# Supplementary Note: A Nanobody Interface on a Sigma Factor Domain

## The exposed tryptophan and its surroundings

The most distinctive feature of this site is a tryptophan in a loop of the target, a broad aromatic surface at the end of a helix. Beside it, nonpolar side chains line a groove between helices, and a second loop near the end of the chain adds an arginine and a tyrosine. The target is a sigma factor from Gammaproteobacteria, possibly one domain of it; sigma factors guide bacterial RNA polymerase to promoters. The binder is a nanobody, which meets the target mainly through its three variable loops, CDR1, CDR2 and CDR3.

Every structure and every outcome here is computed; none is measured in an assay.

Target sequence: MVLELLEDIARLLEGLKPEVRKVFLMVQCDWLTYKLITKQMGISLRSVERYVAEALYYCSVLRYGANE

Starting nanobody: DVQLVESGGGLVQAGGSLRVSCAASGRTSRLLAMGWFRQAPGKEREFVAAINLISGNTYYADSVKGRFTISRDSAKNTVYLQMNSLKPEDTAVYYCAAAVLLSREDASQPSQYDYWGQGTQVTVSS

Structure prediction before any mutation:
């Protein structure tokens, strides 16, 4: 049912670093807290926040079109 | 291109139970989350509960935690809100909402939802 969306998102996010894509999927699909992501990936909270912001900006451009 | 239809509202006595449903139709394959909000007369729309349609993880407003349960029908794009131990202050129009992308941190924010139903009235008498 939502598998097609995950595949489409993954293809659209191929331009992102693997760690950014992984963090984004953990947030959007697993609904993990940022704190748990820091523990699971061994990265700082600031890095989690930065990765999420980067992925959301990229998806916003792809999802709604460029409005620069 | 997504339509949300709520059902199951009605009148119930305090302490009672009621189950409301939300059926999603149209281009639903892109939905990651669905949730419930409510609005009482003269008040702002308030978050109730949300469910991630991939993982099944849930999130509840503190005011309903332990009394309400959000769930889904894995065979259909239908989400349920089981409301137990109802109080007069639960009286409201209950709105279904759906989102293409939604984080747990943003689930309580109405602006983060892409689609909305027209609502179903729940009235709890004392």
């Amino acid at each position: 049912m939502v598998l097609e969306l995950l595949e489409d998102i993954a293809r659209l996010l191929e331009g992102l670093k693997p760690e950014v894509r992984k963090v984004f999927l953990m947030v959007q699909c697993d609904w993990l807290t940022y704190k748990l992501i820091t523990k699971q990936m061994g990265i700082s909270l600031r890095s989690v926040e930065r990765y999420v912001a980067e992925a959301l900006y990229y998806c916003s451009v792809l999802r709604y079109g460029a409005n620069e | 291109d997504v339509q949300l239809v709520e059902s199951g509202g009605g009148l119930v006595q305090a302490g009672g139970s009621l189950r409301v449903s939300c059926a999603a139709s149209g281009r639903t394959s892109r939905l990651l989350a669905m949730g419930w909000f409510r609005q009482a007369p003269g008040k702002e729309r308030e978050f109730v509960a949300a469910i991630n349609l991939i993982s099944g993880n849930t999130y509840y407003a503190d005011s309903v935690k332990g009394r309400f349960t959000i769930s889904r029908d894995s065979a259909k794009n239908t989400v349920y809100l089981q409301m137990n131990s109802l109080k007069p202050e639960d009286t409201a129009v209950y709105y279904c909402a759906a989102a293409v992308l939604l984080s747990r941190e943003d689930a309580s924010q109405p602006s983060q939802y892409d689609y909305w139903g027209q609502g179903t009235q729940v009235t709890v008498s004392s």

Residues are numbered sequentially along each chain, not by an antibody scheme. Each mutant is compared with the baseline, the best-ranked design so far.

## CDR2 beside Trp31

The first mutant has tyrosine in place of Asn52, in CDR2, and it ranks lower than the baseline. In the baseline, the Asn52 side chain hydrogen-bonds to the target backbone at Gln28 and Cys29 and lies against the target's Trp31. The model of the mutant is too uncertain to show what Tyr52 does. A likely reason is that the larger tyrosine cannot replace the compact amide that makes those bonds. Asn52 stays.

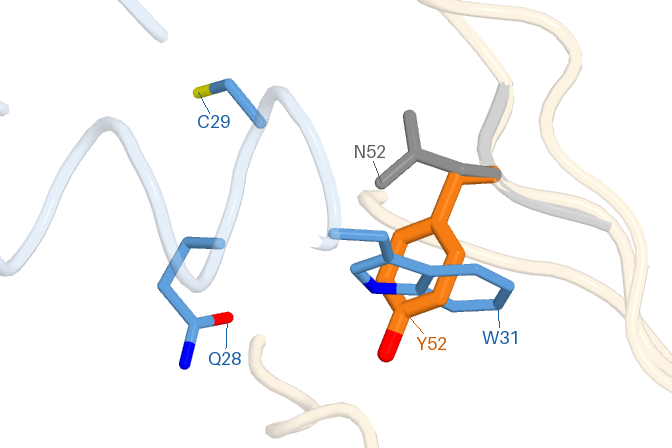
Tyrosine in place of Asn52 (old side chain gray, new one orange), laid onto the earlier design's pose, with target residues Gln28, Cys29 and Trp31 in blue. Each close-up shows one of several predicted models, with close polar atoms joined by dashes; the text goes by what most predictions agree on, which may be fewer bonds.

## CDR3 and CDR1 over the helices

The next mutant combines four CDR3 mutations: serine in place of Val100, tryptophan in place of Leu101, leucine in place of Asp106 and glycine in place of Gln112. It is predicted to bind worse than the baseline. There, Val100 packs against the target's Arg63 and Leu101 against Phe24 and Gln28, while Asp106 and Gln112 have no steady contact. No reliable new contacts can be read, so the loss cannot be assigned to any one mutation. The baseline is unchanged.

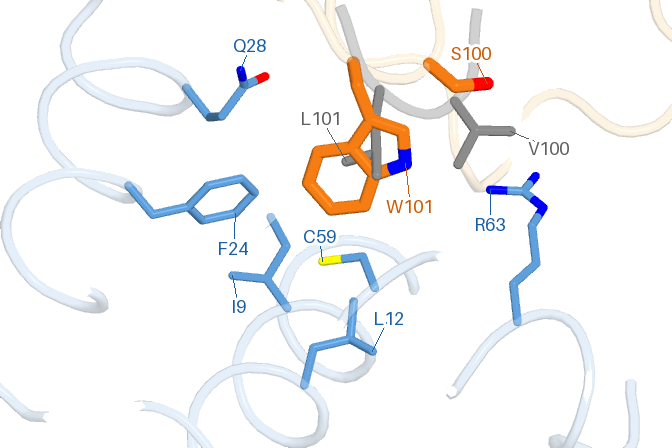
Tryptophan in place of Leu101 and serine in place of Val100, near target residues Ile9, Leu12, Phe24, Gln28, Cys59 and Arg63.

In CDR1, phenylalanine in place of Leu32 gives a mutant that ranks level with the baseline. Leu32 rests on the target's Leu5; the contacts of Phe32 are not modelled with confidence. Both side chains are nonpolar, which may be why the exchange makes little difference. Leucine is kept.

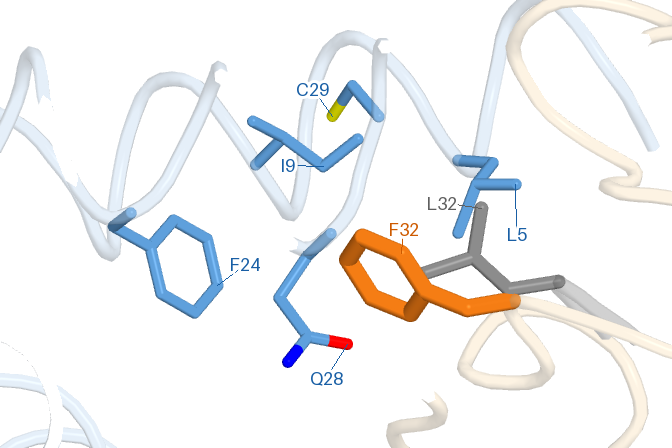
Phenylalanine in place of Leu32, near target residues Leu5, Ile9, Phe24, Gln28 and Cys29.

Another mutant has glycine in place of Ser29 in CDR1 and, in CDR3, alanine in place of Leu102, phenylalanine in place of Ser103 and valine in place of Asp114. It underperforms the baseline in silico. In the baseline, Leu102 packs on Trp31 and its backbone hydrogen-bonds to Gln28 and Trp31; Asp114 forms a salt bridge with the target's Arg63; Ser29 and Ser103 make only light contact. Uncharged valine cannot keep that salt bridge, a possible part of the loss, but the four effects are not separated. None is carried forward.

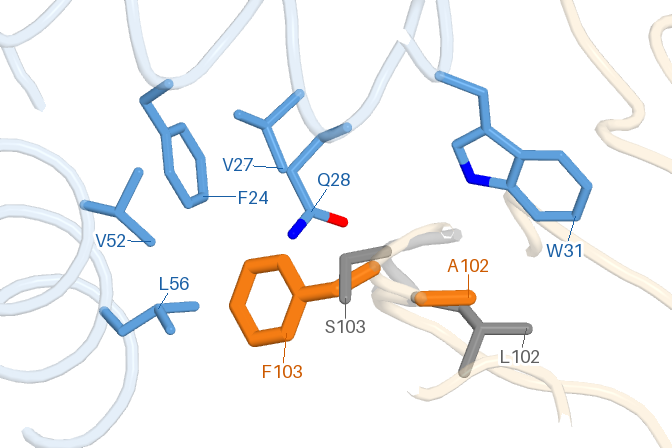
Phenylalanine in place of Ser103 and alanine in place of Leu102, laid onto the earlier design's pose, near target residues Phe24, Val27, Gln28, Trp31, Val52 and Leu56.

The following mutant pairs glutamate in place of Arg30, in CDR1, with three CDR3 mutations: phenylalanine in place of Leu102, methionine in place of Ser103 and methionine in place of Glu105. It is predicted to weaken binding. Arg30 had packed on Leu5 of the target, Glu105 on Tyr34, and Leu102 on Trp31. The replacements have no dependable modelled contacts. Phenylalanine's extra bulk may crowd the space beside Trp31, though nothing here isolates it. All four original residues remain.

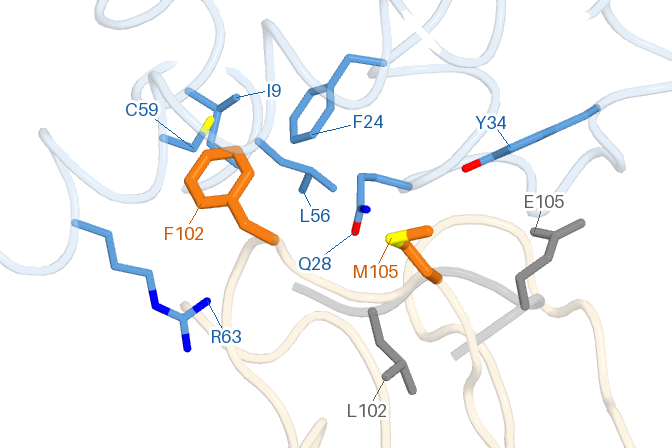
Phenylalanine in place of Leu102 and methionine in place of Glu105, laid onto the earlier design's pose, near target residues Ile9, Phe24, Gln28, Tyr34, Leu56, Cys59 and Arg63.

## CDR2 and CDR3 together

Here isoleucine in place of Asn52 and tyrosine in place of Ile54 change CDR2, while glutamine in place of Leu101 and aspartate in place of Ser103 change CDR3. This mutant ranks below the baseline. Ile54 had packed on the target's Val2, Leu6 and Cys29, and Leu101 on Phe24 and Gln28. The new contacts cannot be read. One plausible cost is at position 52, where isoleucine's side chain cannot hydrogen-bond to the target backbone as asparagine's does. The mutations are dropped together.

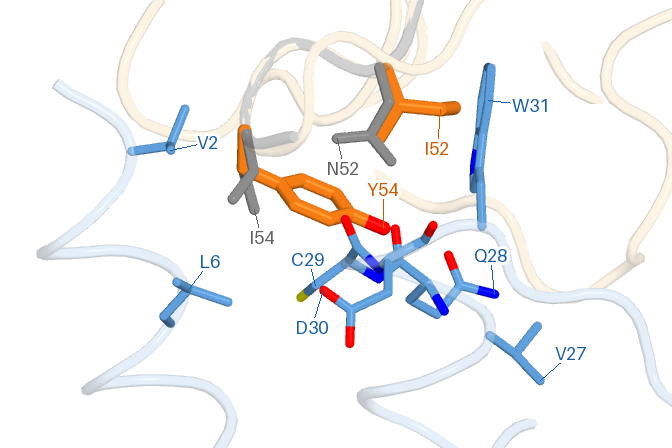
Tyrosine in place of Ile54 and isoleucine in place of Asn52, laid onto the earlier design's pose, near target residues Val2, Leu6, Val27, Gln28, Cys29, Asp30 and Trp31.

## All three loops at the helical groove

This mutant has tyrosine in place of Leu32, aspartate in place of Asn57, tryptophan in place of Leu101 and aspartate in place of Glu105. It far outperforms the baseline in silico, and all four mutations are carried forward. Trp101 now packs on the target's Leu12, Phe24, Gln28, Leu56 and Cys59. Tyr32 touches Ile9 as well as Leu5. Asp105 packs on Thr33 and Tyr34, and its side chain hydrogen-bonds to the Tyr34 backbone.

There are losses too. Asp57 gives up asparagine's hydrogen bond to the Asp30 backbone, Ser55 its bond to the Cys29 backbone, and Asp114 its salt bridge with Arg63; Arg30 now sits near that like-charged arginine. Tryptophan's larger nonpolar surface probably helps in the groove, but the gain belongs to the four mutations as a set.

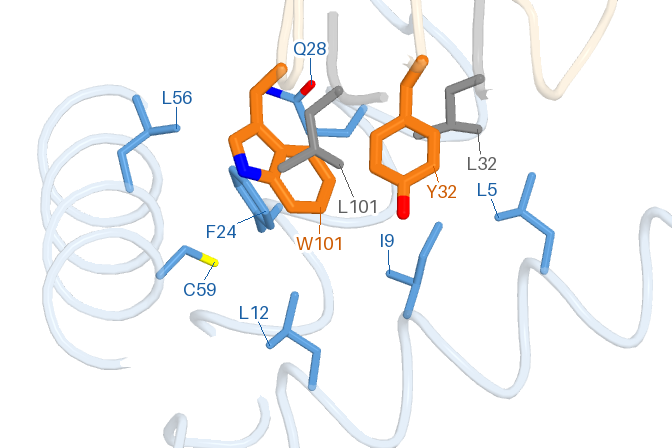
Tryptophan in place of Leu101 and tyrosine in place of Leu32, near target residues Leu5, Ile9, Leu12, Phe24, Gln28, Leu56 and Cys59.

## CDR2 facing the tryptophan

Proline in place of Ala50, in CDR2, is predicted to strengthen binding, and it joins the baseline. Ala50 had only grazed the target's Trp31, whereas Pro50 packs on it. Asp57 and Ala107 also come to rest on Trp31, while Leu102 loses its packing there. Proline probably helps by offering more nonpolar surface to the aromatic ring than alanine can.

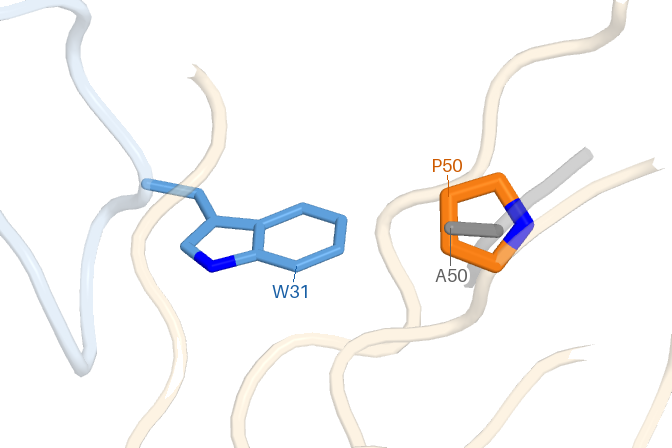
Proline in place of Ala50, near target residue Trp31.

## The CDR2 tip and the CDR3 ridge

A further mutant has valine in place of Ile54, arginine in place of Val100, tyrosine in place of Trp101 and glutamate in place of Leu102. It is predicted to bind far worse than the baseline. Ile54 now packs on the target's Leu5, Leu6, Ile9 and Cys29, Trp101 fills the groove, and the Leu102 backbone still bonds to Gln28 and Trp31. No trustworthy contacts emerge for the replacements. Arg100 may be repelled by the nearby Arg63, although the other three changes could matter as much. The baseline stands.

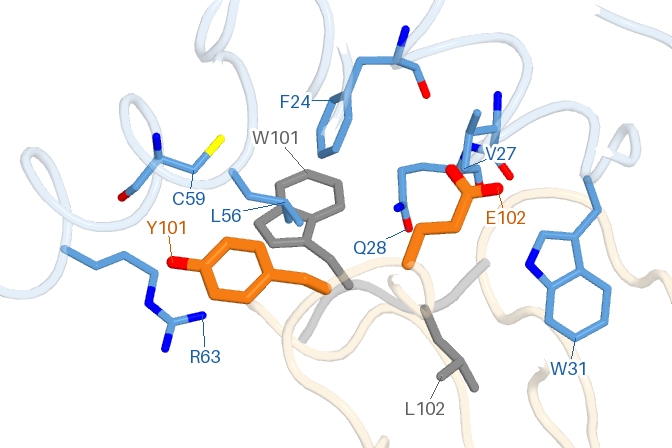
Tyrosine in place of Trp101 and glutamate in place of Leu102, laid onto the earlier design's pose, near target residues Phe24, Val27, Gln28, Trp31, Leu56, Cys59 and Arg63.

Arginine in place of Ile54, on its own, ranks far lower. Ile54 lies among Leu5, Leu6, Ile9 and Cys29 of the target, and the model does not settle on a place for Arg54. A positive charge is probably poorly suited to such a nonpolar patch. Isoleucine is retained.

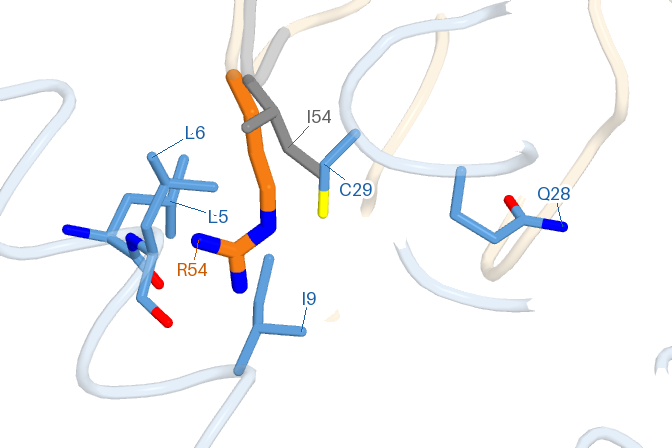
Arginine in place of Ile54, laid onto the earlier design's pose, near target residues Leu5, Leu6, Ile9, Gln28 and Cys29.

Next come valine in place of Asn52, tryptophan in place of Leu102, isoleucine in place of Ser103 and isoleucine in place of Arg104. Together they are predicted to diminish binding greatly. In the baseline, the Asn52 side chain bonds to the Gln28 backbone, Ser103 packs on the target's Tyr34, and Arg104 on Trp31. The mutant's own contacts are unclear. Valine's side chain cannot make the hydrogen bond of Asn52, which may explain part of the result. No change is adopted.

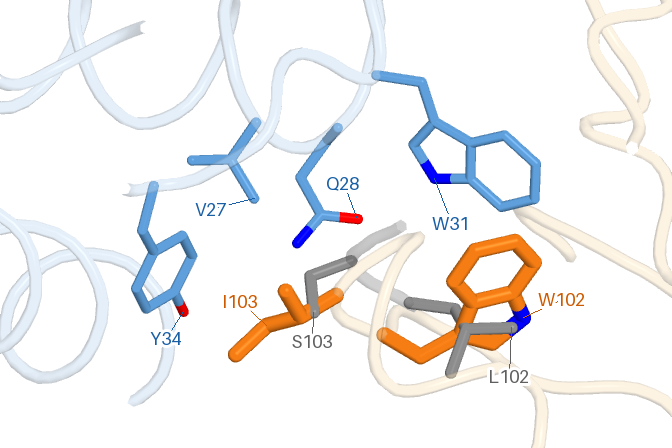
Isoleucine in place of Ser103 and tryptophan in place of Leu102, laid onto the earlier design's pose, near target residues Val27, Gln28, Trp31 and Tyr34.

## The CDR1 edge

Lysine in place of Arg27 leaves the predicted ranking about the same. Arg27 has no steady contact in the baseline, while the Lys27 side chain hydrogen-bonds to the backbone of the target's Glu68. Both residues are long and positively charged, which fits the near-equal result. Arginine stays.

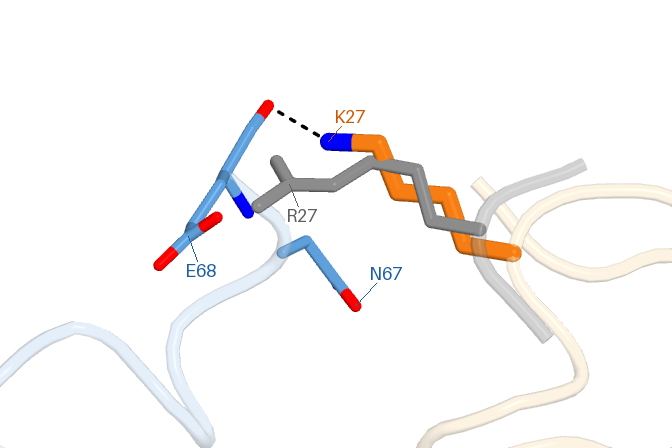
Lysine in place of Arg27, near target residues Asn67 and Glu68.

## Ile54 and its neighbors

Valine in place of Ile54, tested alone, underperforms the baseline. Val54 still packs on the target's Leu5 and Cys29 but loses Leu6 and Ile9. Trp101 gains Ile9 and Leu102 gains Trp31, while Asp105 no longer packs on Tyr34. Valine is the smaller side chain, so it probably covers less of the nonpolar patch. Ile54 remains.

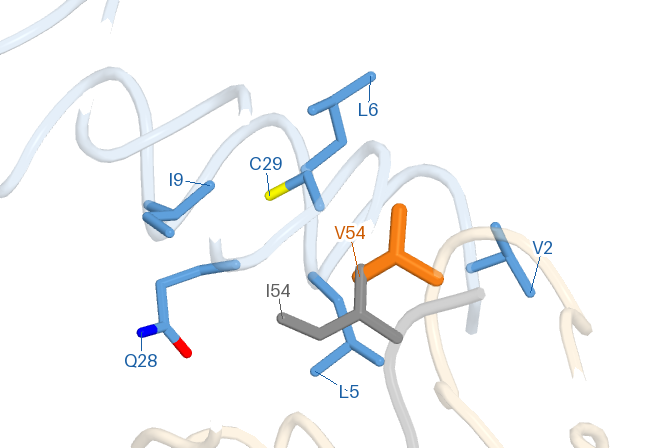
Valine in place of Ile54, near target residues Val2, Leu5, Leu6, Ile9, Gln28 and Cys29.

The next mutant has histidine in place of Tyr32, tyrosine in place of Ile54, serine in place of Asp57 and serine in place of Asp105. It ranks far below the baseline, and the modelled pose shifts. His32 packs on the target's Cys29 and hydrogen-bonds to its backbone through the side chain; Ser57 packs on Trp31 and makes a similar bond to the Trp31 backbone. Yet Tyr54 only skims Cys29 and Asp30, and Ser105 has no steady contact. The new hydrogen bonds may not repay the lost nonpolar packing around Ile54, but the mutations are not separated. All are set aside.

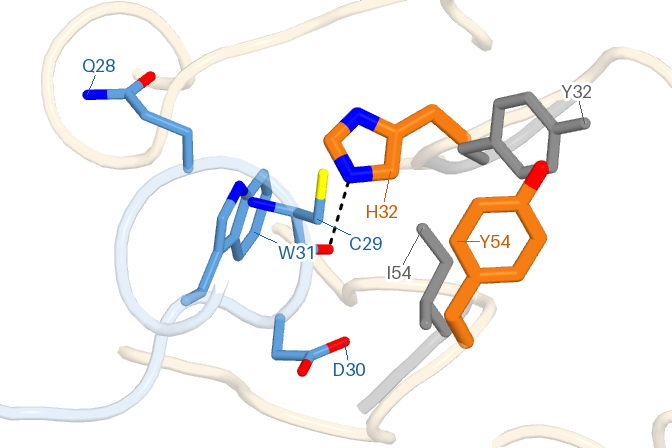
Tyrosine in place of Ile54 and histidine in place of Tyr32, with the old binder laid onto the new pose, near target residues Gln28, Cys29, Asp30 and Trp31.

## CDR1 position 32 and the CDR3 ridge

Four mutations come together here: leucine in place of Tyr32, alanine in place of Val100, phenylalanine in place of Trp101 and leucine in place of Gln109. The mutant is predicted to bind worse than the baseline. Leu32 packs on the target's Leu5, Ile9 and Gln28, and Ala100 on Tyr64. Phe101 reaches Tyr64 but loses Leu12, perhaps because its ring is smaller than tryptophan's. Position 109 has no steady contact before or after. The baseline keeps its residues.

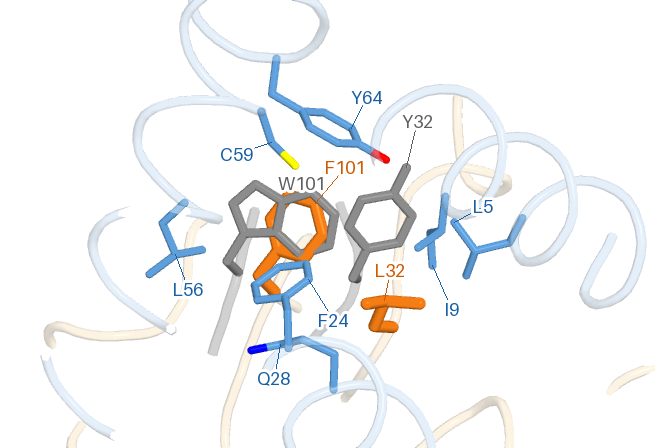
Phenylalanine in place of Trp101 and leucine in place of Tyr32, near target residues Leu5, Ile9, Phe24, Gln28, Leu56, Cys59 and Tyr64.

Leucine in place of Tyr32, as a single mutation, is predicted to boost binding greatly, and it enters the baseline. Leu32 packs on the target's Leu5, Ile9 and Gln28. Elsewhere, Arg30 moves away from the like-charged Arg63, Val100 gains Tyr64 and Gly65, and Ile54 exchanges Ile9 for Val2. A fully nonpolar side chain probably suits Leu5 and Ile9 better than tyrosine, which carries a polar hydroxyl.

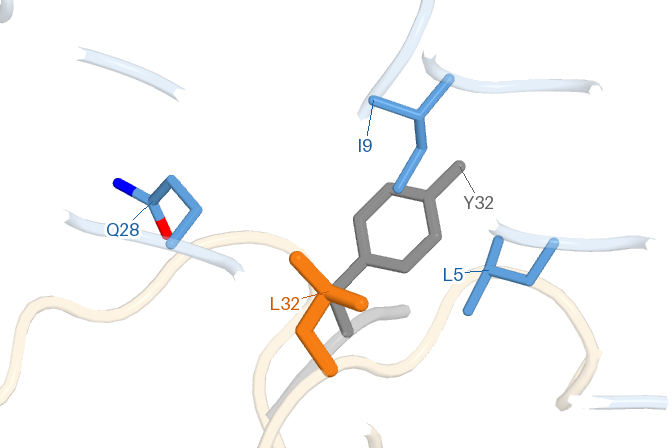
Leucine in place of Tyr32, near target residues Leu5, Ile9 and Gln28.

## Two arginines at the rim

In CDR3, leucine in place of Arg104 is predicted to weaken binding severely. Arg104 packs on the target's Trp31 and Thr33; Leu104 has no clear modelled position. The likely loss is a long, positively charged side chain that can lie favorably against an aromatic ring. Arginine is kept.

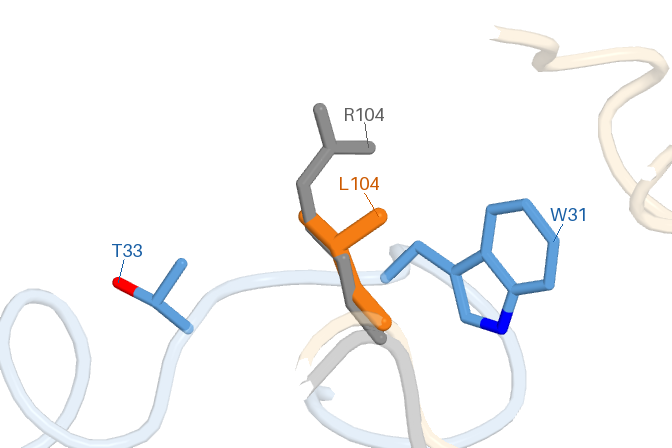
Leucine in place of Arg104, near target residues Trp31 and Thr33.

In CDR1, serine in place of Arg30 also ranks far lower than the baseline. Arg30 packs on the target's Tyr64, but Ser30 makes no steady contact, and Val100 loses Tyr64, Gly65 and Ala66. Serine is probably too short to cover Tyr64. Arg30 stays.

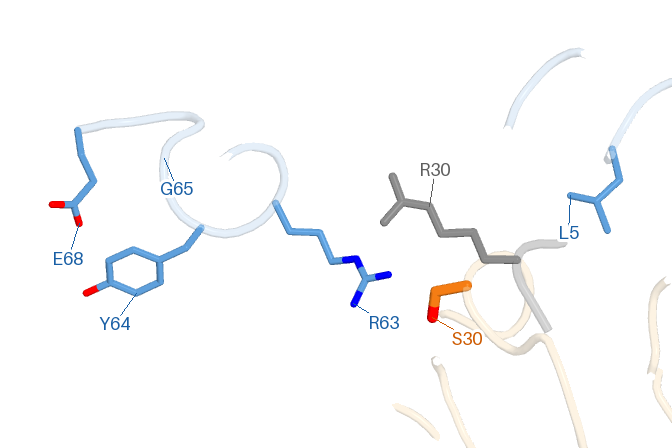
Serine in place of Arg30, near target residues Leu5, Arg63, Tyr64, Gly65 and Glu68.

## The complete interface

The best design overall is the baseline that took leucine at position 32. It is predicted to bind far better than the starting nanobody and differs from it at four positions: Pro50, Asp57, Trp101 and Asp105. Leu32 is the starting residue, restored. The interface is modelled with confidence, and at its rim the side chains of Arg27 and Tyr115 hydrogen-bond to the target backbone at Glu68 and Asn67.

Final nanobody: DVQLVESGGGLVQAGGSLRVSCAASGRTSRLLAMGWFRQAPGKEREFVAPINLISGDTYYADSVKGRFTISRDSAKNTVYLQMNSLKPEDTAVYYCAAAVWLSRDDASQPSQYDYWGQGTQVTVSS

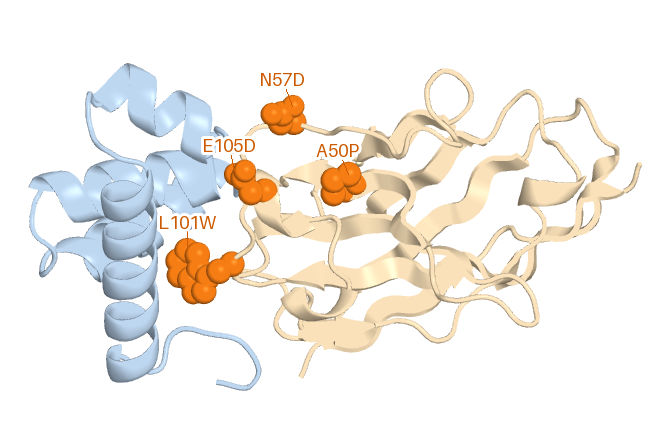
The whole final complex, with the target in pale blue, the binder in pale orange, and the side chains that differ from the start as orange spheres.

## What this target wants from a binder

The predictions favor nonpolar side chains over the helical groove. At position 54, isoleucine is preferred to valine and strongly preferred to arginine; tyrosine appears only in lower-ranked groups. At position 32, leucine clearly beats tyrosine, while phenylalanine merely matched leucine in the starting design. Tryptophan at 101 covers the most groove residues, but it arrived once in a successful group and once in an unsuccessful one, so its own share is unknown.

Around Trp31, the predictions favor proline at 50, asparagine at 52 and arginine at 104. Tyrosine at 52 ranks lower alone, and isoleucine and valine there do so only in groups. Leu102 is best left alone: every group that replaces it ranks lower, though none isolates it. Aspartate at 57 and 105 came with the successful group, so neither has proven value by itself.

Near Tyr64, a long arginine at 30 is strongly favored over serine, and valine at 100 is a reasonable choice, though its replacements were tested only in groups. Position 27 accepts arginine or lysine. The main things to avoid are a positive charge at 54, a short side chain at 30, and the loss of Arg104 beside Trp31.